Q: How does a small protein grip a site that is partly greasy helix and partly histidines and exposed backbone? The target is a DUF1569 domain-containing protein from Planctomycetota, possibly just one domain of it.

Target sequence: MDRRDLLFRNLDDAVADCKMLSESGYVRNGNWSLGQICLHMRLTIDANMDGYPLWMSVGLPLRPVLRKFLLPRLLRGDSPTGLKTAGIFVPPADANDLTEIEAFAKCVDRFHSHSGRLYPHPGFGRLPKDEFEQFHAAHTSHHLSFLAPRTEDDSSN

Starting 84-residue minibinder: QEHFSPEEARELFEAAKAAAQAILDALEAWGFDKGSEAFKRLKRLKKELRKVPPDSKEAAEAAMEVLESLLGFWSFGDDDDEVR

Backbone model:
């Protein structure tokens, strides 16, 4: 099964891709539905604005090294797969696509309008807001790469 | 392939050595499954880091695996091997 070769540079393009997948239908090459992916992205972006659980600060001494060696790879779309997600970010299996696409779009609007301080990422610490958007867009690209849009042939019933 | 200078490899090595222990301790403290392949892999990588010169290519490669395991832990994880 092929993953799409994706790297969004901003969150508006990520939301547009979610809407396109909803309109065309999609094939799941991974275990998460479009609704689950949108909810997962909302949970992680909301945490950047609202705060992270304290236990995630366990990596605080590593932040300079992660920023230097890992963050650039992620921003260019070189993300590993098969990693275990922390339980607070695991989306429930019954997440509804249309509901969560709308919620994700509202989350992106809130992120763009956010004028306060963004919380330090557990792994990367403080980043400028535009770099955080690039990171979240790359993160969304990672998860959406597991969904493929249906073609005319796939949807003809 | 990334190119790492000997100084960069040593920086990665020292950070990964400290990180592997801190992460293993935190995973135990928060009740994460010690039998998981991710936990076992991290523990093995910690042992392997002790066996290689700190400014070597092997040290840098092992250190990057430790750091990548952290990434999934904090947000990028998919927890289900979405791609084989």
């Amino acid at each position: 099964m092929d993953r799409r070769d994706l790297l969004f540079r901003n969150l508006d393009d990520a939301v547009a891709d979610c809407k396109m997948l909803s309109e065309s239908g999609y094939v799941r090459n991974g275990n998460w539905s479009l609704g689950q992916i949108c909810l997962h992205m909302r949970l992680t972006i909301d945490a950047n604005m609202d705060g992270y659980p304290l236990w995630m600060s366990v990596g605080l001494p590593l932040r300079p090294v992660l920023r230097k060696f890992l963050l650039p790879r992620l921003l260019r779309g070189d993300s590993p797969t098969g990693l275990k997600t922390a339980g607070i970010f695991v989306p429930p299996a019954d997440a509804n696509d249309l509901t969560e696409i709308e919620a994700f779009a509202k989350c992106v609007d809130r992120f763009h309008s956010h004028s306060g301080r963004l919380y330090p990422h557990p792994g990367f610490g403080r980043l400028p807001k535009d770099e955080f958007e690039q990171f979240h867009a790359a993160h969304t690209s990672h998860h959406l790469s597991f969904l493929a849009p249906r073609t005319e042939d796939d949807s003809s019933n | 392939q990334e190119h790492f200078s000997p100084e960069e490899a040593r920086e990665l090595f020292e950070a990964a050595k400290a990180a592997a222990q801190a992460i293993l301790d935190a995973l135990e403290a928060w009740g994460f499954d010690k039998g998981s392949e991710a936990f076992k892999r991290l523990k093995r990588l910690k042992k392997e880091l002790r066996k290689v010169p700190p400014d070597s290519k092997e040290a840098a490669e092992a250190a990057m695996e430790v750091l990548e395991s952290l990434l999934g832990f904090w947000s990028f994880g998919d927890d289900d091997d979405e791609v084989r």

A: It must bury hydrophobic side chains while giving polar groups hydrogen-bond partners. All structures and binding changes here are computed rather than measured. Each variant is compared with the parent sequence, the best design so far.

Q: In the binder, E68 in helix 3 forms a salt bridge with target R73 and touches P80, while loop residue D79 pairs with the target's L83 backbone and touches K84. Which way does E68V+D79T move binding?

A: Predicted binding deteriorates. The model cannot place this variant reliably. Losing the salt bridge may matter, but neither replacement is tested alone.

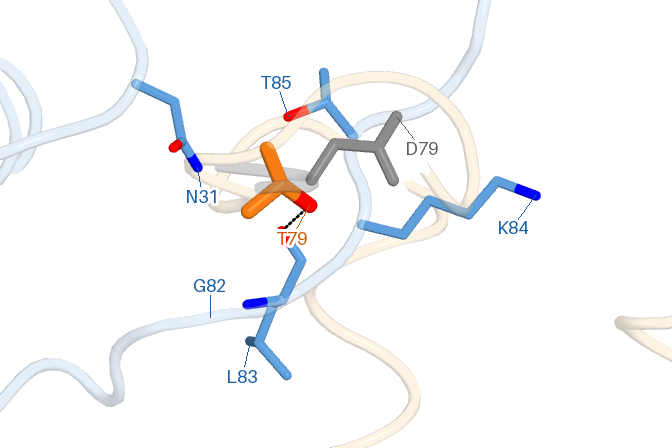
D79T near target L83 and K84, with the old side chain gray, the new one orange and target residues blue. Each close-up shows one of several predicted models, with close polar atoms joined by dashes; the text follows the consensus of the predictions, so the two can differ.

Q: Binder D78 hydrogen-bonds to target G82, L83 and T85, and D81 grazes G82. A colleague thinks D78N+D81T binds more poorly. Is that so?

A: No, predicted binding is comparable. N78 bonds to target H143 instead and T81 meets target N31, perhaps compensating. The parent sequence stays.

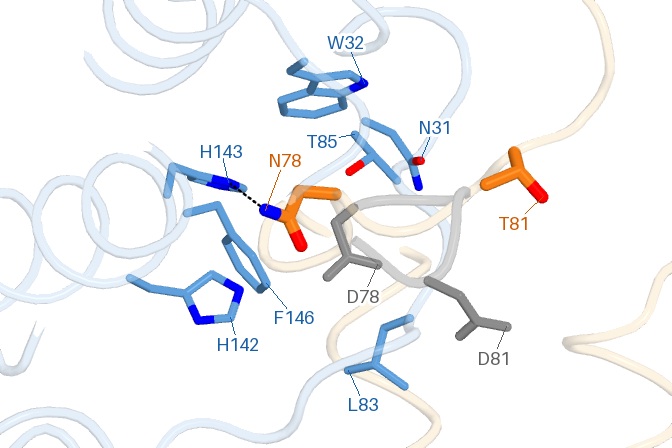
D78N+D81T near target N31, L83 and H143.

Q: Just after helix 3, the backbone of binder S75 bonds to target H40 and H139. Does S75G make a better or worse binder?

A: A better one, by prediction, and it becomes the parent sequence. G75 keeps those bonds and adds target H143. Having no side chain probably lets the backbone settle among the histidines.

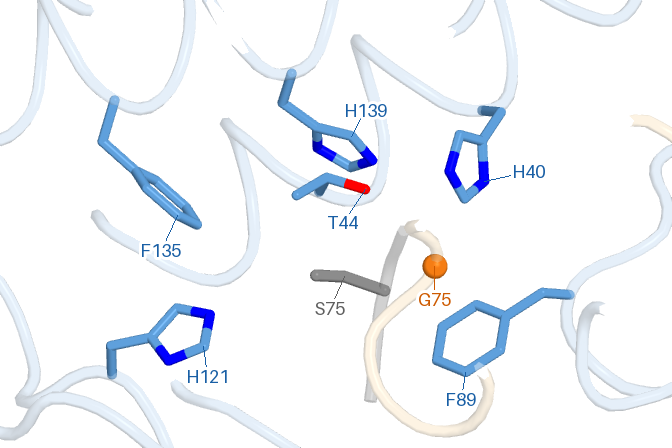
S75G near target H40 and H139.

Q: Binder L67 lies against target L62, V65 and L66, and G75 bonds to those histidines. Should we expect L67I+G75S to improve binding?

A: No, expect a large decline, with no dependable modelled complex. Serine was tolerated in the starting design, so isoleucine's branching within helix 3 may contribute.

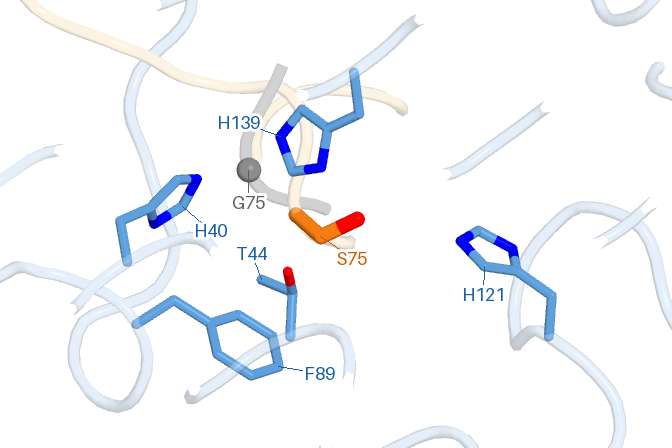
G75S near target H40, H121 and H139.

Q: Binder loop residue F76 contacts target L74, F135, H139 and H142. Which way does F76Y shift binding?

A: Predicted binding hardly moves, so F76 stays. Tyrosine keeps those neighbours and reaches target S79, suggesting room for a hydroxyl but little reward.

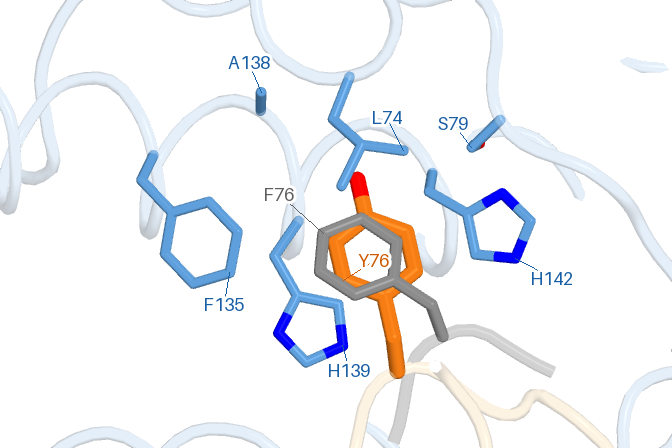
F76Y near target S79, F135 and H139.

Q: In helix 1, binder L12 rests on target F69 and A15 on V65. Is my colleague justified in thinking L12W+A15I weakens binding?

A: Yes, predicted binding is far weaker, and the binder's placement is uncertain. The larger side chains may hold the helices apart.

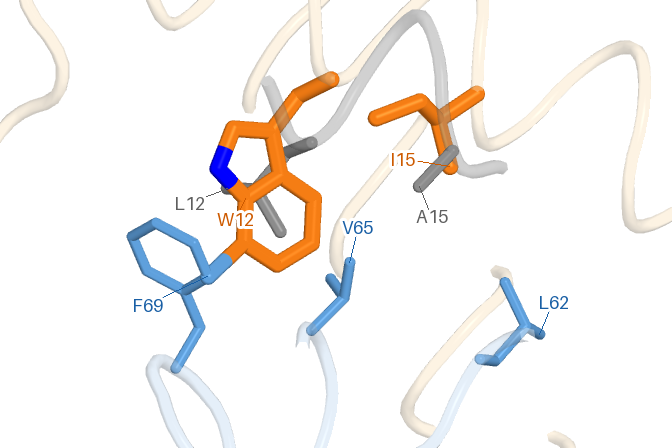
L12W+A15I near target V65 and F69.

Q: Binder D78 bonds to target G82, L83 and T85 and touches F146. Is D78T better or worse?

A: Worse, as modelled. T78 keeps the L83 backbone pairing and touches target H142 and F146, but loses the G82 and T85 bonds. Since asparagine was tolerated, threonine's branched shape may be the difficulty.

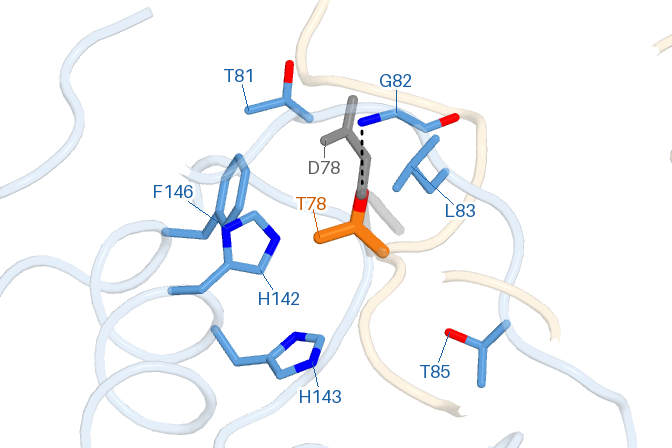
D78T near target G82, L83 and F146.

Q: Binder S69 in helix 3 just brushes target L83, as loop residue D80 does N31 and T85. Would we expect S69T+D80Y to help?

A: Yes, improvement is expected, and both enter the parent sequence. T69 remains peripheral, while Y80 lies against target M1 and G30. The ring may supply extra buried surface, though its effect is not isolated.

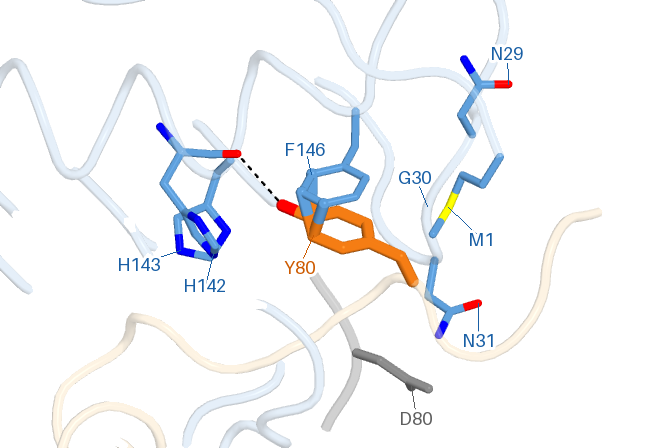
D80Y near target M1 and G30, with the old binder laid onto the new pose.

Q: Binder A15 sits against target V65. What is the direction of change for A15L?

A: Predicted binding falls sharply, and no trustworthy arrangement emerges. Together with the earlier isoleucine variant, this suggests space for only a small side chain.

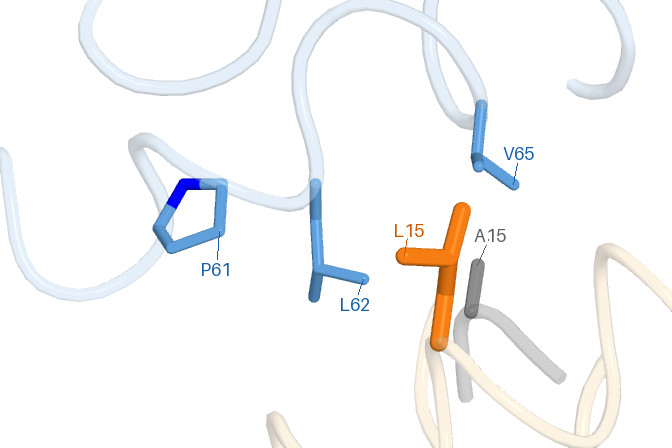
A15L near target P61, L62 and V65.

Q: Near the binder's N terminus, F4 contacts target F69, while Y80 meets M1 and G30. Does F4D+Y80D bind more poorly, as my colleague suspects?

A: Yes, much more poorly in the prediction. D4 scarcely reaches target F69, and D80 only skims W32, K84, T85 and V90. Trading both rings for charges probably sacrifices hydrophobic contact.

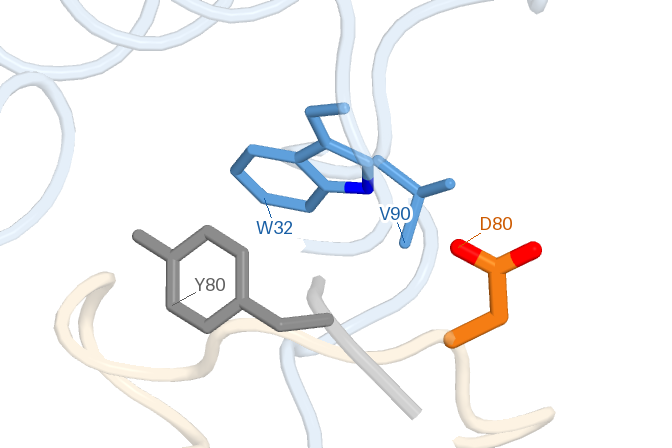
Y80D near target W32 and V90, with the old binder laid onto the new pose.

Q: Binder I23 in helix 1 touches target L62. Does I23F give a better or worse binder?

A: A worse one is predicted. F23 turns to target W55 and V58, while binder L27, W30 and L67 lose hydrophobic contacts. The ring seems to disturb its neighbours' fit.

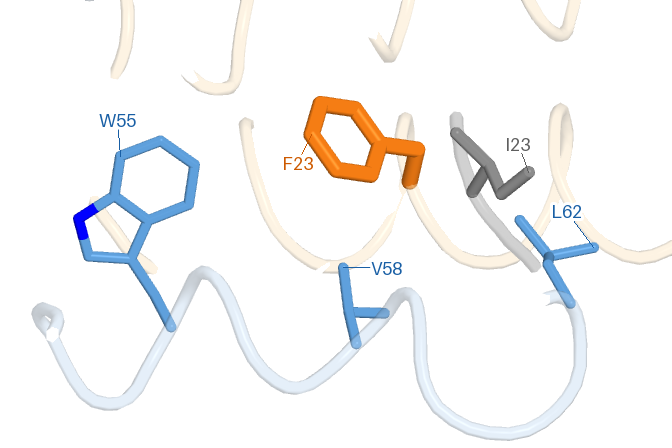
I23F near target W55, V58 and L62.

Q: Binder A16 in helix 1 grazes target L62, and Y80 still meets M1 and G30. Should A16F+Y80W improve things?

A: No, expect a steep decline. F16 gains little contact, W80 moves to target K84, and binder L12, A15 and A19 lose their partners. Helix 1 appears displaced, though either replacement could be responsible.

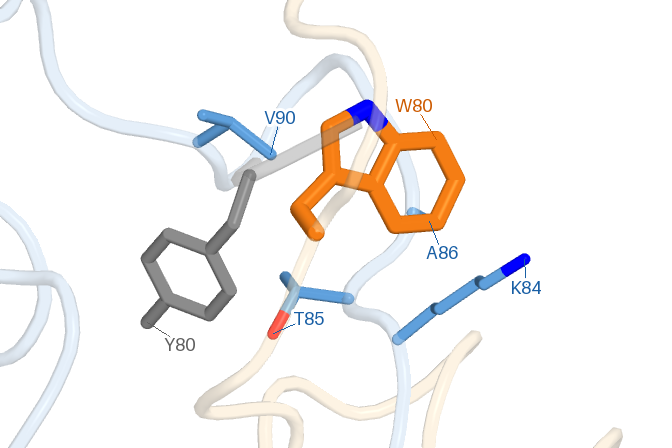
Y80W near target K84, with the old binder laid onto the new pose.

Q: Binder F73 in helix 3 leans on target W55, and F76 on L74, S79, F135, H139 and H142. Which way does F73I+F76Y go?

A: Predicted binding improves greatly, and both are carried forward. I73 makes a backbone bond with target K84, and Y76 hydrogen-bonds to target S79. F76Y alone was neutral earlier, which hints at I73 or the combination, perhaps through better backbone alignment.

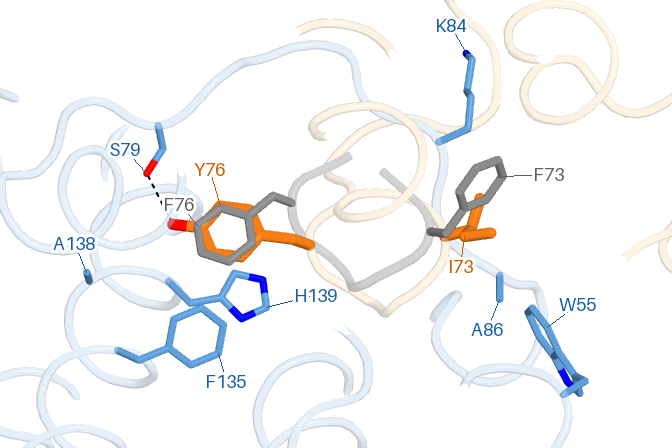
F73I+F76Y near target W55, S79 and K84.

Q: Binder Y76 has those same neighbours, plus its bond to target S79. My colleague expects weaker binding from Y76N. Do you agree?

A: No, modelled binding is comparable, and Y76 stays. N76 retains only target F135 and H139, so neither the ring nor the S79 bond seems essential.

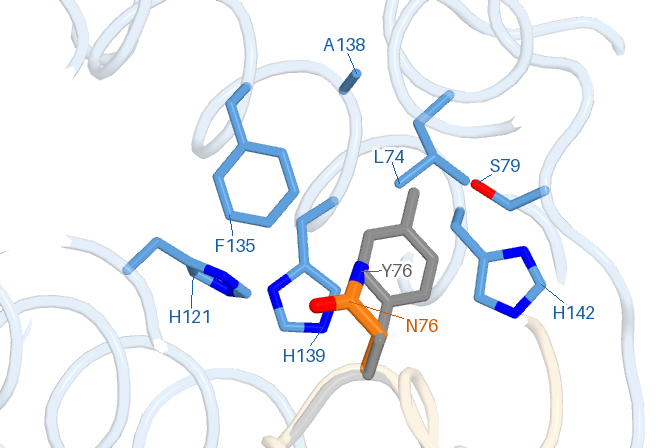
Y76N near target F135 and H139.

Q: Binder G75 bonds to target H40 and H139, next to Y76 with its contacts around F135 and S79. Is G75T+Y76T better or worse?

A: Far worse, by prediction. T75 loses those bonds and touches target H121, while T76 keeps F135 and H139. Asparagine managed with the same contacts at 76, so crowding at 75 is the likelier cause.

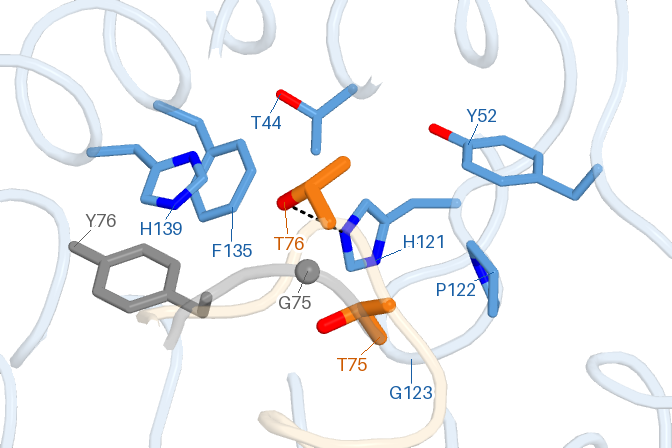
G75T+Y76T near target H121, F135 and H139, with the old binder laid onto the new pose.

Q: Binder W74, ending helix 3, bonds to the target's M56 backbone and touches M56, G59, L66 and H121 to G123. Should we expect a gain from W74F?

A: Yes, a gain is expected, and this becomes the parent sequence. F74 contacts target M56, V58, G59, P122 and G123. The smaller ring may fit well enough to outweigh the lost hydrogen bond.

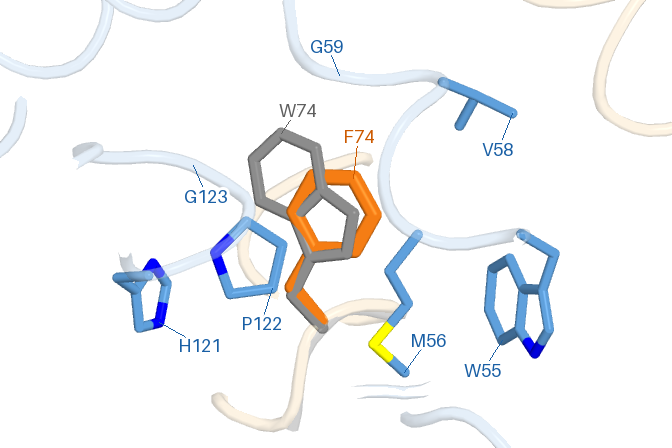
W74F near target M56, V58 and P122.

Q: Binder E68 pairs with target R73 and touches L70 and P80, while G75 bonds to target H40, T85 and H139. How does binding change with E68F+G75T?

A: Predicted binding deteriorates badly. F68 touches target L70, R73, P80 and L83 but cannot form the salt bridge. T75 keeps the T85 bond and shifts toward target Y52, F89, H121 and P122, leaving H40 and H139. Either loss could outweigh the added contacts.

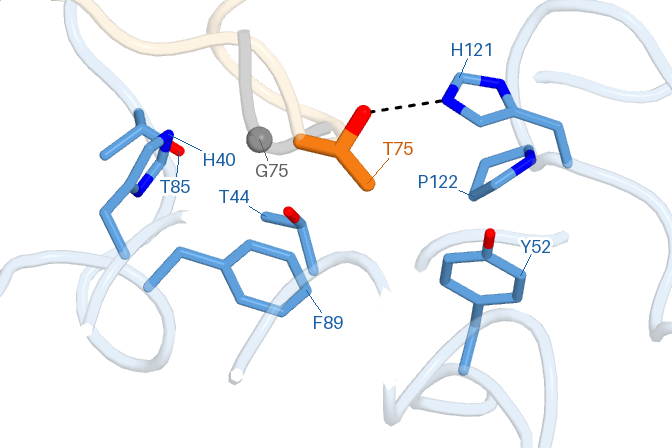
G75T near target H40, T85 and H121.

Q: Which design is best overall?

A: The one carrying S69T+F73I+W74F+S75G+F76Y+D80Y. Its modelled interface is confident, and its predicted binding is far better than the start's.

Final sequence: QEHFSPEEARELFEAAKAAAQAILDALEAWGFDKGSEAFKRLKRLKKELRKVPPDSKEAAEAAMEVLETLLGIFGYGDDYDEVR

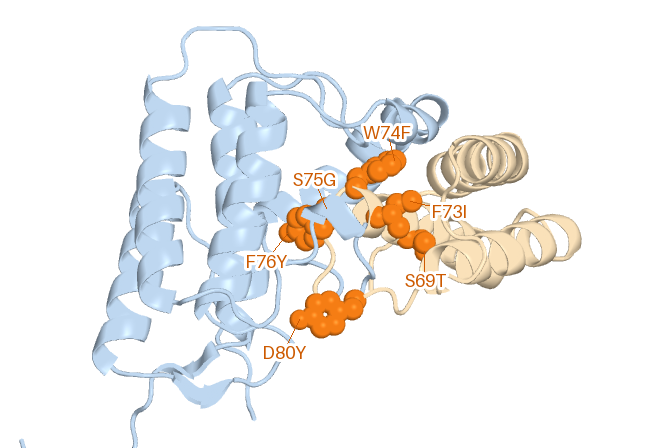
The final complex, with the target pale blue, the binder pale orange and side chains differing from the start as orange spheres.

Q: What does this target want from a binder?

A: The predictions favor closely fitted hydrophobic side chains along the target's W55 to F69 surface: binder F4 and L12 on F69, a small A15 on V65, aliphatic I23 and L67 on L62, and phenylalanine over tryptophan at 74. Binder E68 offers a salt bridge to target R73, though its value is never isolated.

The polar region favors accessible backbone, with binder G75 bonding to target H40 and H139, and binder I73, D78 and D79 pairing with target L83 to A86. Binder position 76 accepts phenylalanine, tyrosine or asparagine, and tyrosine at 80 is favored alongside T69. The predictions argue against extra bulk at binder positions 15 and 23, threonine at 78 and, probably, any side chain at 75.